# Designing a minibinder for the E9imm peptide

A histidine sits in a loop of our target, the E9imm peptide from Streptomyces. The rest of the site is helical, mixing greasy side chains with a good many acids.

Here is the target: MGARDHTRDQLVELVRTIMAQHGTEEEVDRLVEILEASVPHPRVLNLIYHPDMEGFADGLTAEEVVDTALSYTPFAL

And here is our starting binder, 87 residues long: SKSLAEIKLKEVYEELKEFVKKYGSEDDLKLLEKKYEKAKEKIKEYPEISRPKNIEEMSLTERKLMYNFLDKFASQFLSELYRRSLQ

Predicted structure:
């Protein structure tokens, strides 16, 4: 793992913190930016807030968000 | 009065419409119209996107969610257009 990479477990905790809305609006916004920079999925916030836009009938767990976001392939339109 | 998101959705639609008029068929234009009408109804399901009138009324997260909606609209249409061109 490179010095700038987040592990899967670190990303799961990041998503859990965002989902729980722990902290000020500014603190949550910073976590959101870190998450977006750490995964290939271009709409990772939809996996958290609007999973139906991404084709999921039910809400996702933090683990499901991270696994989906990390496995995103841009060409699989 | 229209929300900021509805204004931006129309702007994205107009850009796609000009692209389709140049490079697509009449059936492609009908597809775009159908997708646009659905997007106008769909956006209402997300009040944090559909209520604000300007960028100053939106948090950073809300702005990102608005842009994700617009991106999904455009990419979904372009993907469908591409698939039809392969058939």
């Amino acid at each position: 793992m490179g010095a700038r990479d987040h592990t899967r477990d670190q990303l799961v905790e990041l998503v859990r913190t965002i989902m729980a809305q722990h902290g000020t609006e500014e603190e949550v916004d910073r976590l959101v930016e870190i998450l977006e920079a750490s995964v290939p999925h271009p709409r990772v916030l939809n996996l958290i807030y609007h999973p139906d836009m991404e084709g999921f009938a039910d809400g996702l767990t933090a683990e499901e968000v991270v696994d989906t976001a990390l496995s995103y392939t841009p060409f699989a339109l | 009065s229209k929300s900021l998101a509805e204004i931006k959705l129309k702007e994205v639609y107009e850009e796609l419409k000009e692209f389709v008029k140049k490079y697509g068929s009449e059936d492609d234009l009908k597809l775009l119209e159908k997708k646009y009408e659905k997007a106008k109804e769909k956006i209402k399901e997300y009040p944090e996107i559909s209520r604000p009138k300007n960028i100053e009324e939106m948090s950073l997260t809300e702005r990102k969610l608005m842009y994700n909606f617009l991106d999904k609209f455009a990419s979904q249409f372009l993907s469908e257009l591409y698939r039809r061109s392969l058939q």

Every structure and every effect on binding that we discuss comes from computation, with no experiment behind it. Each step mutates the best binder so far, which we call the working design.

## Leucine 60 to lysine, leucine 65 to alanine, lysine 72 to asparagine

This variant is predicted to bind far less strongly than the start. There, binder Leu65 rests against target Leu45, Tyr49 and His50, Leu60 lies along target Asp29 and Glu33, and Lys72 pairs with target Glu54. The variant cannot be placed reliably, so lost hydrophobic packing is only a plausible explanation.

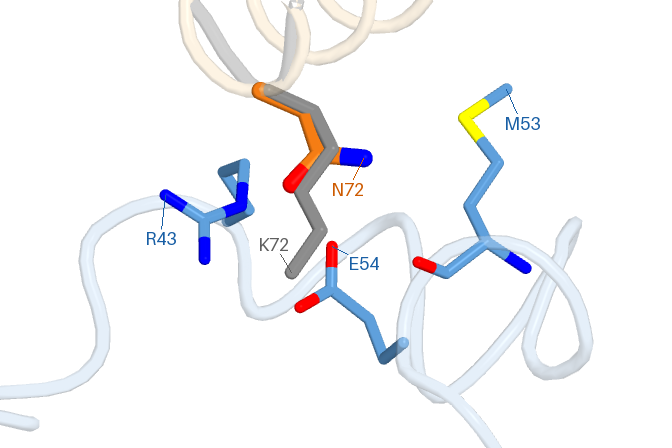
Lysine 72 to asparagine, overlaid on the earlier pose, with the old side chain gray, the new one orange, and target Arg43, Met53 and Glu54 blue. Each close-up shows one of several predicted models, with close polar atoms joined by dashes; the discussion ignores those that don't recur across predictions.

## Lysine 42 to methionine, phenylalanine 69 to isoleucine, lysine 72 to asparagine

With these mutations, the binder likely ranks far below the working design in predicted binding. The two lysines form salt bridges with target Asp52 and Glu54, which neutral replacements cannot do, and Phe69 leans on target Met53. Where the new side chains settle is uncertain.

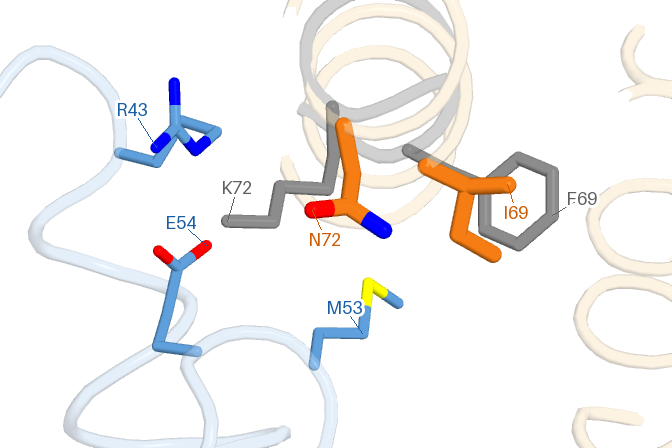
Lysine 72 to asparagine and phenylalanine 69 to isoleucine, overlaid on the earlier pose beside target Arg43, Met53 and Glu54.

## Leucine 65 to phenylalanine, aspartate 71 to leucine, lysine 72 to glutamine

Predicted affinity falls sharply. We give up the charges that pair binder Asp71 with target Arg43 and binder Lys72 with target Glu54, and put a bulkier ring at position 65. Without a trustworthy complex, we cannot say which matters.

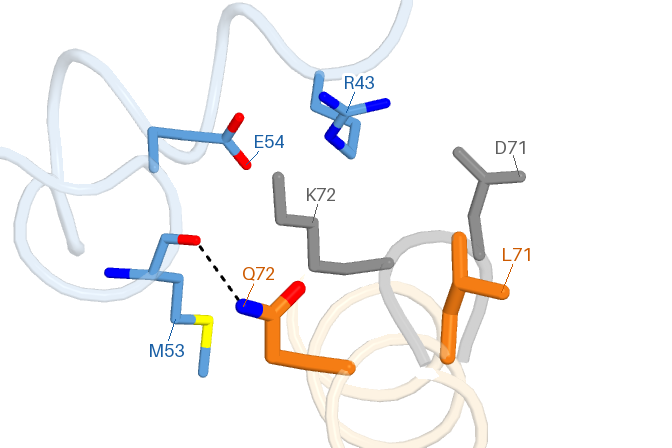
Lysine 72 to glutamine and aspartate 71 to leucine, with target Arg43, Met53 and Glu54.

## Lysine 8 to glutamate, proline 52 to tyrosine, glutamate 62 to lysine

In modelled binding, this variant far outperforms the working design. None of the original residues touches the target steadily, and Glu8 and Tyr52 still don't. Lys62, however, forms a salt bridge with target Glu25, and the backbone at binder Leu60 and Thr61 gains hydrogen bonds to target Asp29.

Trading an acid for a base beside this acidic helix plausibly helps, although the other mutations could act through the binder's fold. We carry all three forward.

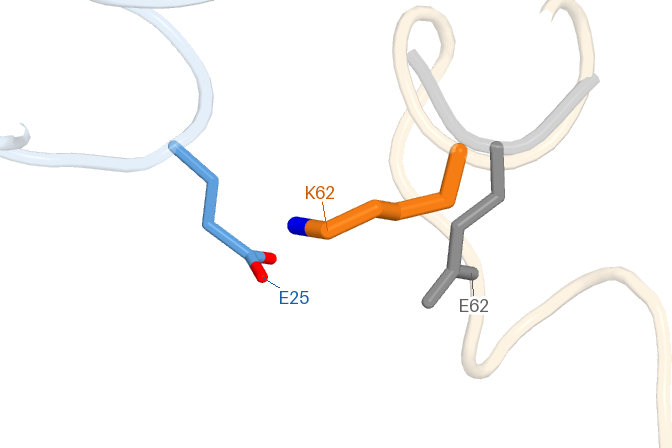
Glutamate 62 to lysine, with target Glu25.

## Tyrosine 46 to lysine, leucine 65 to alanine

Set against our new working design, this is predicted to be a weaker binder. Binder Tyr46 lies against target His50, Asp52 and Met53, hydrogen bonding to the aspartate. Lysine offers a salt bridge there and hydrogen bonds to His50 and the Tyr49 backbone, but leaves Met53. Ala65 keeps its packing with target Tyr49 and loses that with Leu45 and His50. The new polar contacts apparently cannot repay the lost packing.

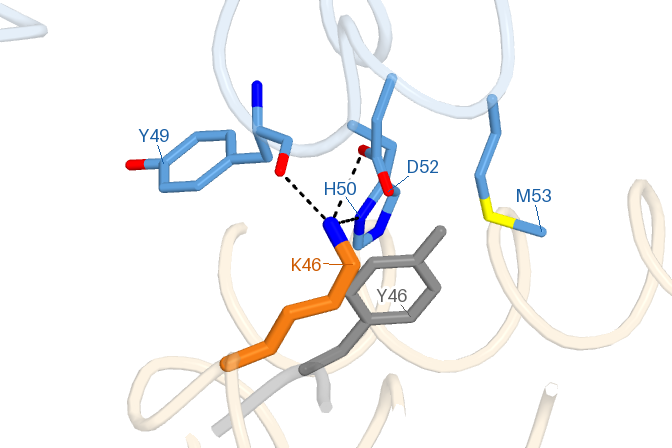
Tyrosine 46 to lysine, with target Tyr49, His50, Asp52 and Met53.

## Tyrosine 46 to leucine, leucine 60 to asparagine

This variant is predicted to bind less strongly than the working design. Leu46 still touches target His50 but, lacking the ring and hydroxyl, lets go of Asp52 and Met53. Asn60 keeps the backbone hydrogen bond to target Asp29 while losing leucine's packing against Asp29 and Glu33. Either loss could be responsible.

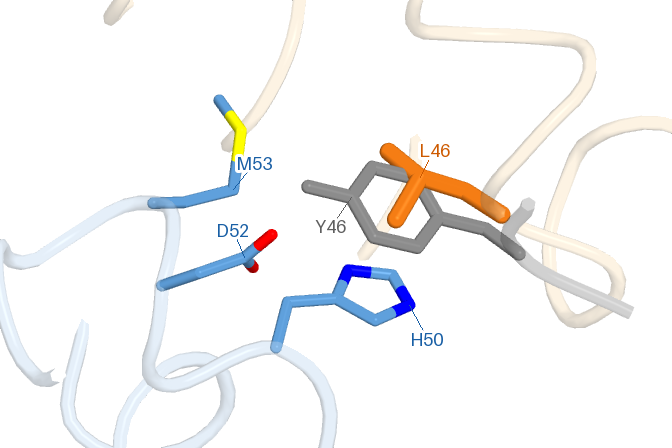
Tyrosine 46 to leucine, with target His50, Asp52 and Met53.

## Tyrosine 46 to lysine, leucine 60 to lysine, leucine 65 to alanine

Here the binder is expected to rank below the working design. Lys46 and Ala65 repeat the contacts we saw when they came as a pair, and Lys60 trades packing for a salt bridge with target Glu33. That charge suits the acidic helix, yet it does not rescue the combination.

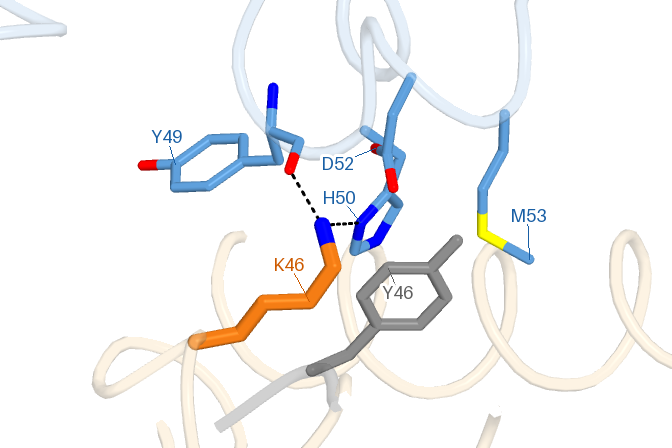
Tyrosine 46 to lysine, among target Tyr49, His50, Asp52 and Met53.

## Tyrosine 46 to lysine, serine 59 to aspartate, lysine 72 to aspartate

Computed affinity drops steeply. In the working design, Ser59 touches target Glu25, while Tyr46 and Lys72 both touch target Met53. The variant has no dependable placement, but we can suspect that two new carboxylates are unwelcome on so acidic a surface, on top of losing the ring.

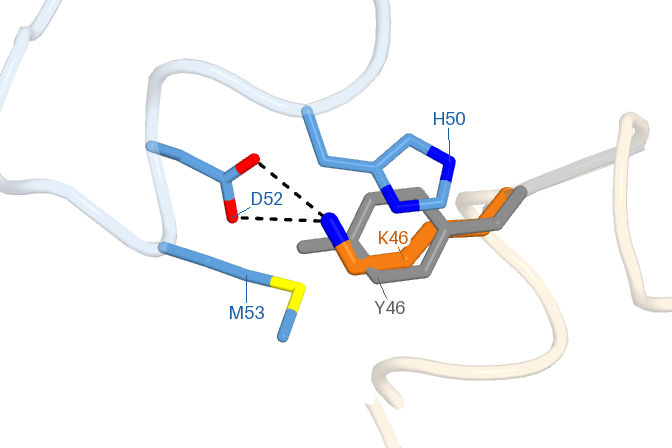
Tyrosine 46 to lysine, with target His50, Asp52 and Met53.

## Alanine 39 to glycine, lysine 72 to asparagine

This variant's predicted binding outperforms the working design. Asn72 stays against target Met53, without lysine's hydrogen bond to its backbone, and position 39 has no steady target contact before or after. Elsewhere, binder Lys64 gains a salt bridge with target Glu33 as binder Leu60 leaves that residue.

The local contacts don't readily explain the gain, and Asn72 also appears in two earlier losing combinations, so we can't assign credit. Both mutations join the working design.

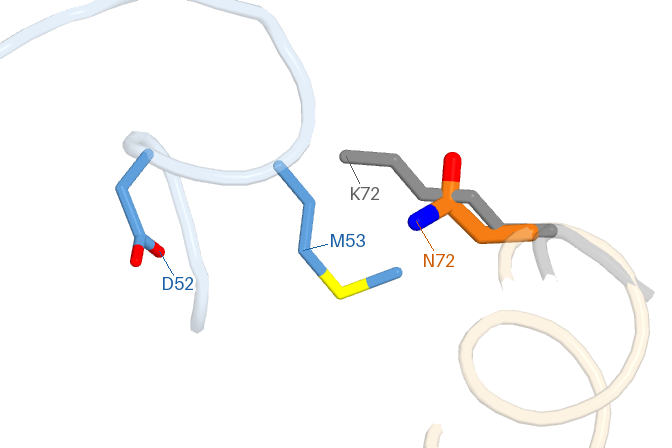
Lysine 72 to asparagine, with target Asp52 and Met53.

## Leucine 60 to methionine, leucine 65 to isoleucine, asparagine 68 to histidine

Against the updated working design, we expect a much weaker binder. Asn68 hydrogen bonds to target Asn46; His68 reaches further, to target Glu36, Arg43 and Leu45. But Met60 only grazes target Asp29, Ile65 loses target His50, and binder Lys62 no longer pairs with target Glu25. Gains at one spot seem to come at the expense of the fit elsewhere.

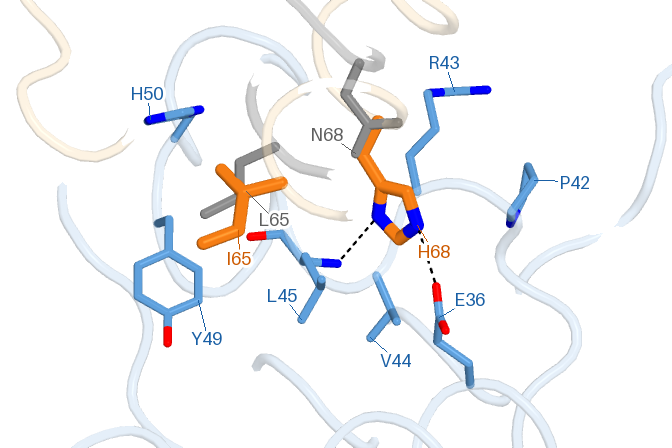
Asparagine 68 to histidine and leucine 65 to isoleucine, with target residues including Glu36, Arg43, Leu45, Tyr49 and His50.

## Tyrosine 46 to serine, lysine 64 to arginine, phenylalanine 69 to lysine

This variant is expected to bind far less strongly. Lys64 bridges target Glu33 and Glu36, and arginine at least keeps the charge. The other mutations remove both aromatic rings that meet target Met53, a possible cause, though the new arrangement is unresolved.

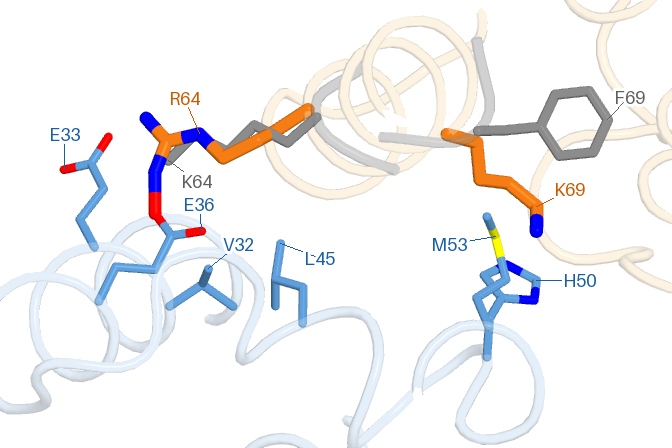
Lysine 64 to arginine and phenylalanine 69 to lysine, with target residues including Glu33, Glu36, Leu45 and Met53.

## Tyrosine 46 to glutamine, asparagine 72 to aspartate

With this pair, the binder is predicted to rank far below the working design. Gln46 retains only target His50, and binder Lys42 loses its salt bridge with target Asp52. Asp72 still touches target Met53, but its negative charge may sit poorly near the target's acids.

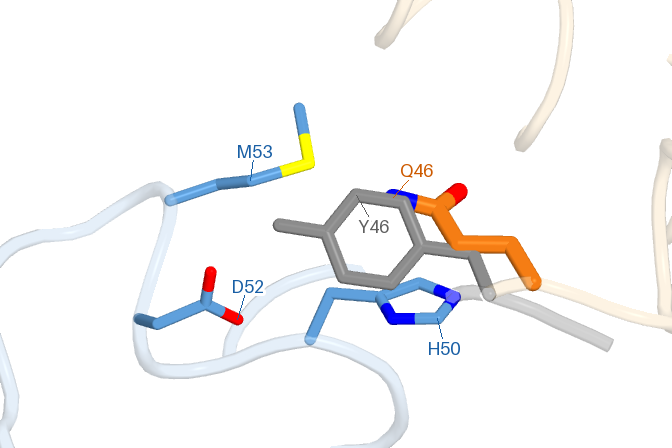
Tyrosine 46 to glutamine, with target His50, Asp52 and Met53.

## Threonine 61 to tyrosine, leucine 65 to serine

Predicted affinity decreases greatly. Thr61 hydrogen bonds to target Asp29 and, together with Leu65, covers target Leu45 and Tyr49. Tyrosine may be too large for that space and serine too small and polar, but we have no reliable complex to check.

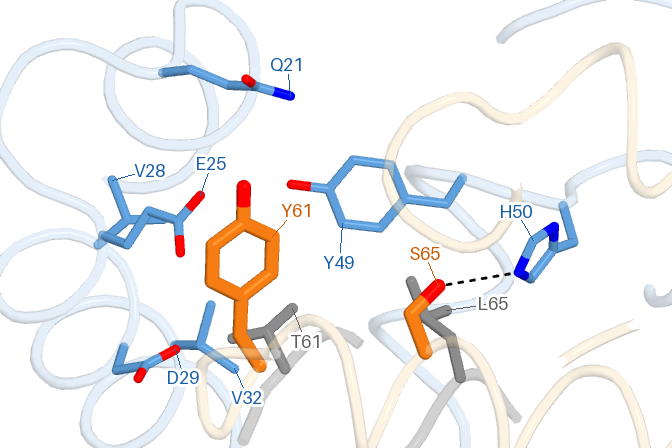
Threonine 61 to tyrosine and leucine 65 to serine, with target residues including Asp29, Tyr49 and His50.

## Tyrosine 46 to leucine, isoleucine 49 to valine, phenylalanine 69 to isoleucine

Modelled binding falls far short of the working design. Leu46 again holds only target His50, Val49 loses isoleucine's faint touch on that histidine, and Ile69 shifts to it from target Met53. Uncovering the methionine at two positions may be the costly part.

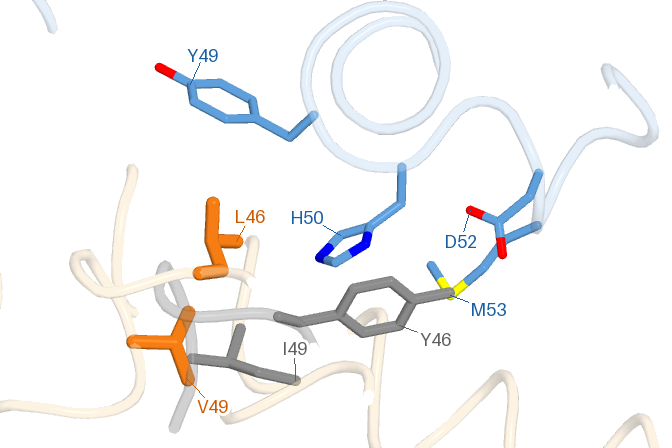
Tyrosine 46 to leucine and isoleucine 49 to valine, with target Tyr49, His50, Asp52 and Met53.

## Lysine 64 to tyrosine, leucine 65 to methionine

Set against the working design, this is predicted to be a far weaker binder. Tyrosine cannot replace lysine's salt bridges to target Glu33 and Glu36, and flexible methionine may fit target Leu45, Tyr49 and His50 less snugly than leucine. Both ideas are inferences, since the variant's position is uncertain.

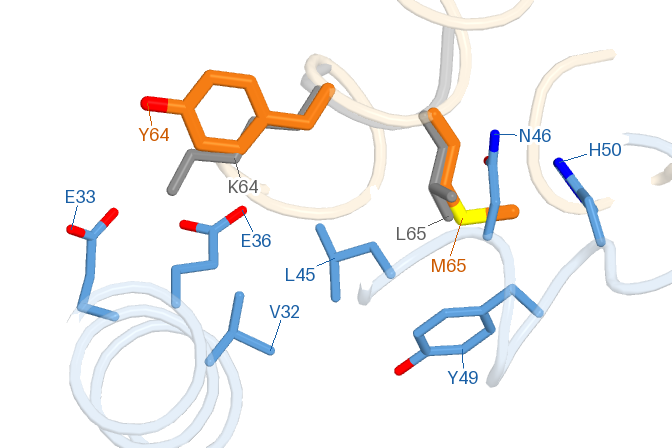
Lysine 64 to tyrosine and leucine 65 to methionine, overlaid on the earlier pose near target Glu33, Glu36, Leu45, Tyr49 and His50.

## Glutamate 48 to aspartate, leucine 60 to valine, leucine 65 to lysine

This variant is predicted to bind much less strongly. Glu48 rests on target Tyr49, and Leu60 holds target Asp29 through its backbone. No convincing complex emerges, but putting a charge on the hydrophobic patch that Leu65 covers would plausibly be expensive.

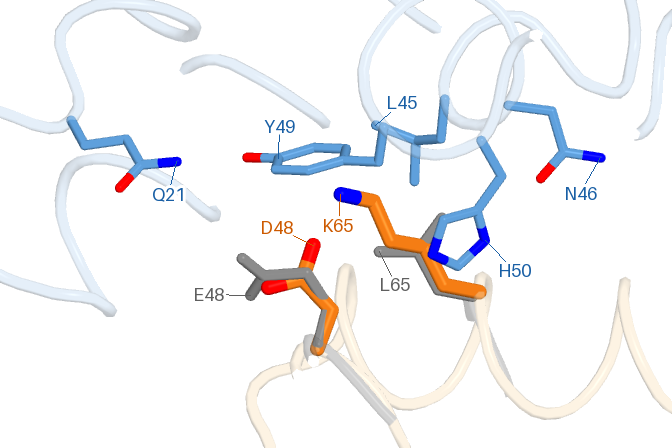
Leucine 65 to lysine and glutamate 48 to aspartate, overlaid on the earlier pose near target Leu45, Tyr49 and His50.

## Tyrosine 46 to phenylalanine, lysine 62 to isoleucine, phenylalanine 69 to isoleucine

In computed binding, the variant from this step ranks far below the working design. Phe46 lacks the hydroxyl for bonding to target Asp52, Ile62 lacks the charge for target Glu25, and Ile69 lacks the ring that meets target Met53. The new contacts are unclear, and we can't separate these losses.

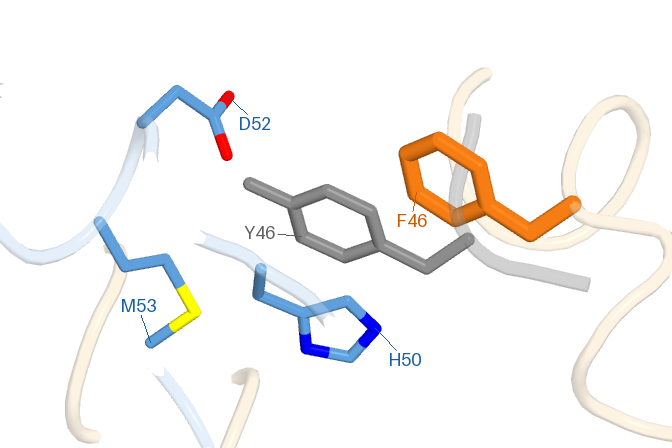
Tyrosine 46 to phenylalanine, overlaid on the earlier pose beside target His50, Asp52 and Met53.

## Tyrosine 46 to glutamate, glutamate 48 to serine, asparagine 68 to threonine

Computed affinity is much reduced. An acid replaces the tyrosine beside target Asp52, inviting repulsion, while the other mutations may disturb contacts with target Tyr49 and Asn46. With no settled placement for the variant, this remains conjecture.

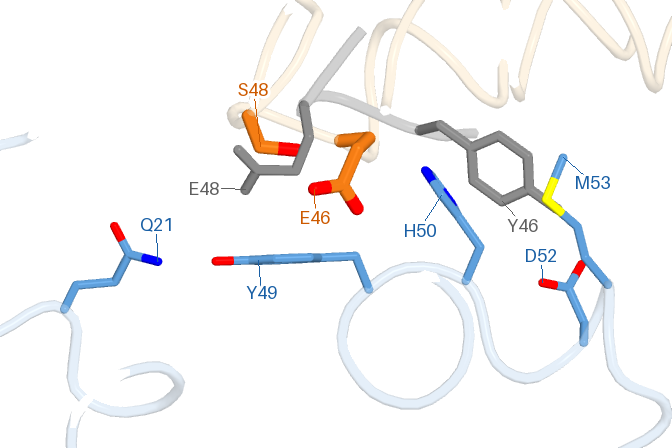
Tyrosine 46 to glutamate and glutamate 48 to serine, with target Gln21, Tyr49, His50, Asp52 and Met53.

## The mutations we keep, and what the target wants

Our best design carries lysine 8 to glutamate, alanine 39 to glycine, proline 52 to tyrosine, glutamate 62 to lysine and lysine 72 to asparagine. It is predicted to bind far better than the start, with a confidently modelled interface.

Its sequence is: SKSLAEIELKEVYEELKEFVKKYGSEDDLKLLEKKYEKGKEKIKEYPEISRYKNIEEMSLTKRKLMYNFLDNFASQFLSELYRRSLQ

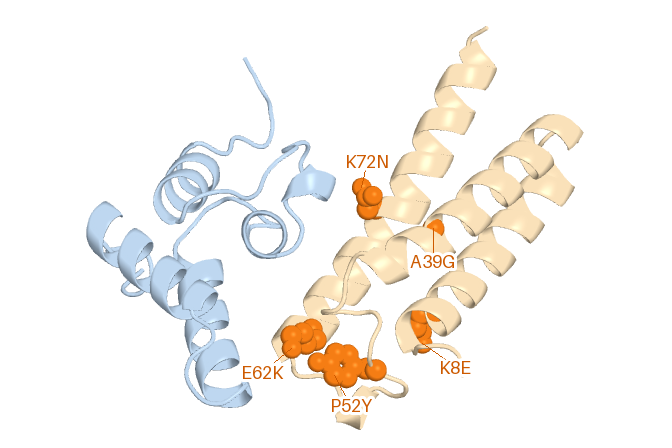
The final complex, with the target pale blue, the binder pale orange and the mutated side chains as orange spheres.

So what do the predictions favor? First, positive charge facing the target's acids: binder Lys62 at Glu25, Lys64 at Glu33 and Glu36, and Lys42 at Asp52. Second, close packing around the target's histidine: binder Leu65 on Leu45, Tyr49 and His50, binder Tyr46 across His50, Asp52 and Met53, and binder Phe69 on Met53. Third, compact, neutral polar residues: binder Thr61 bonding to Asp29, Asn68 bonding to Asn46, and Asn72 resting on Met53.

Every variant that replaces Tyr46 or Leu65 fares worse, though always with other mutations alongside. With that caution, the predictions favor keeping both, and avoiding new acids at binder positions 46, 59 and 72, small or charged residues at 65, and the loss of the aromatic rings over the target's Met53.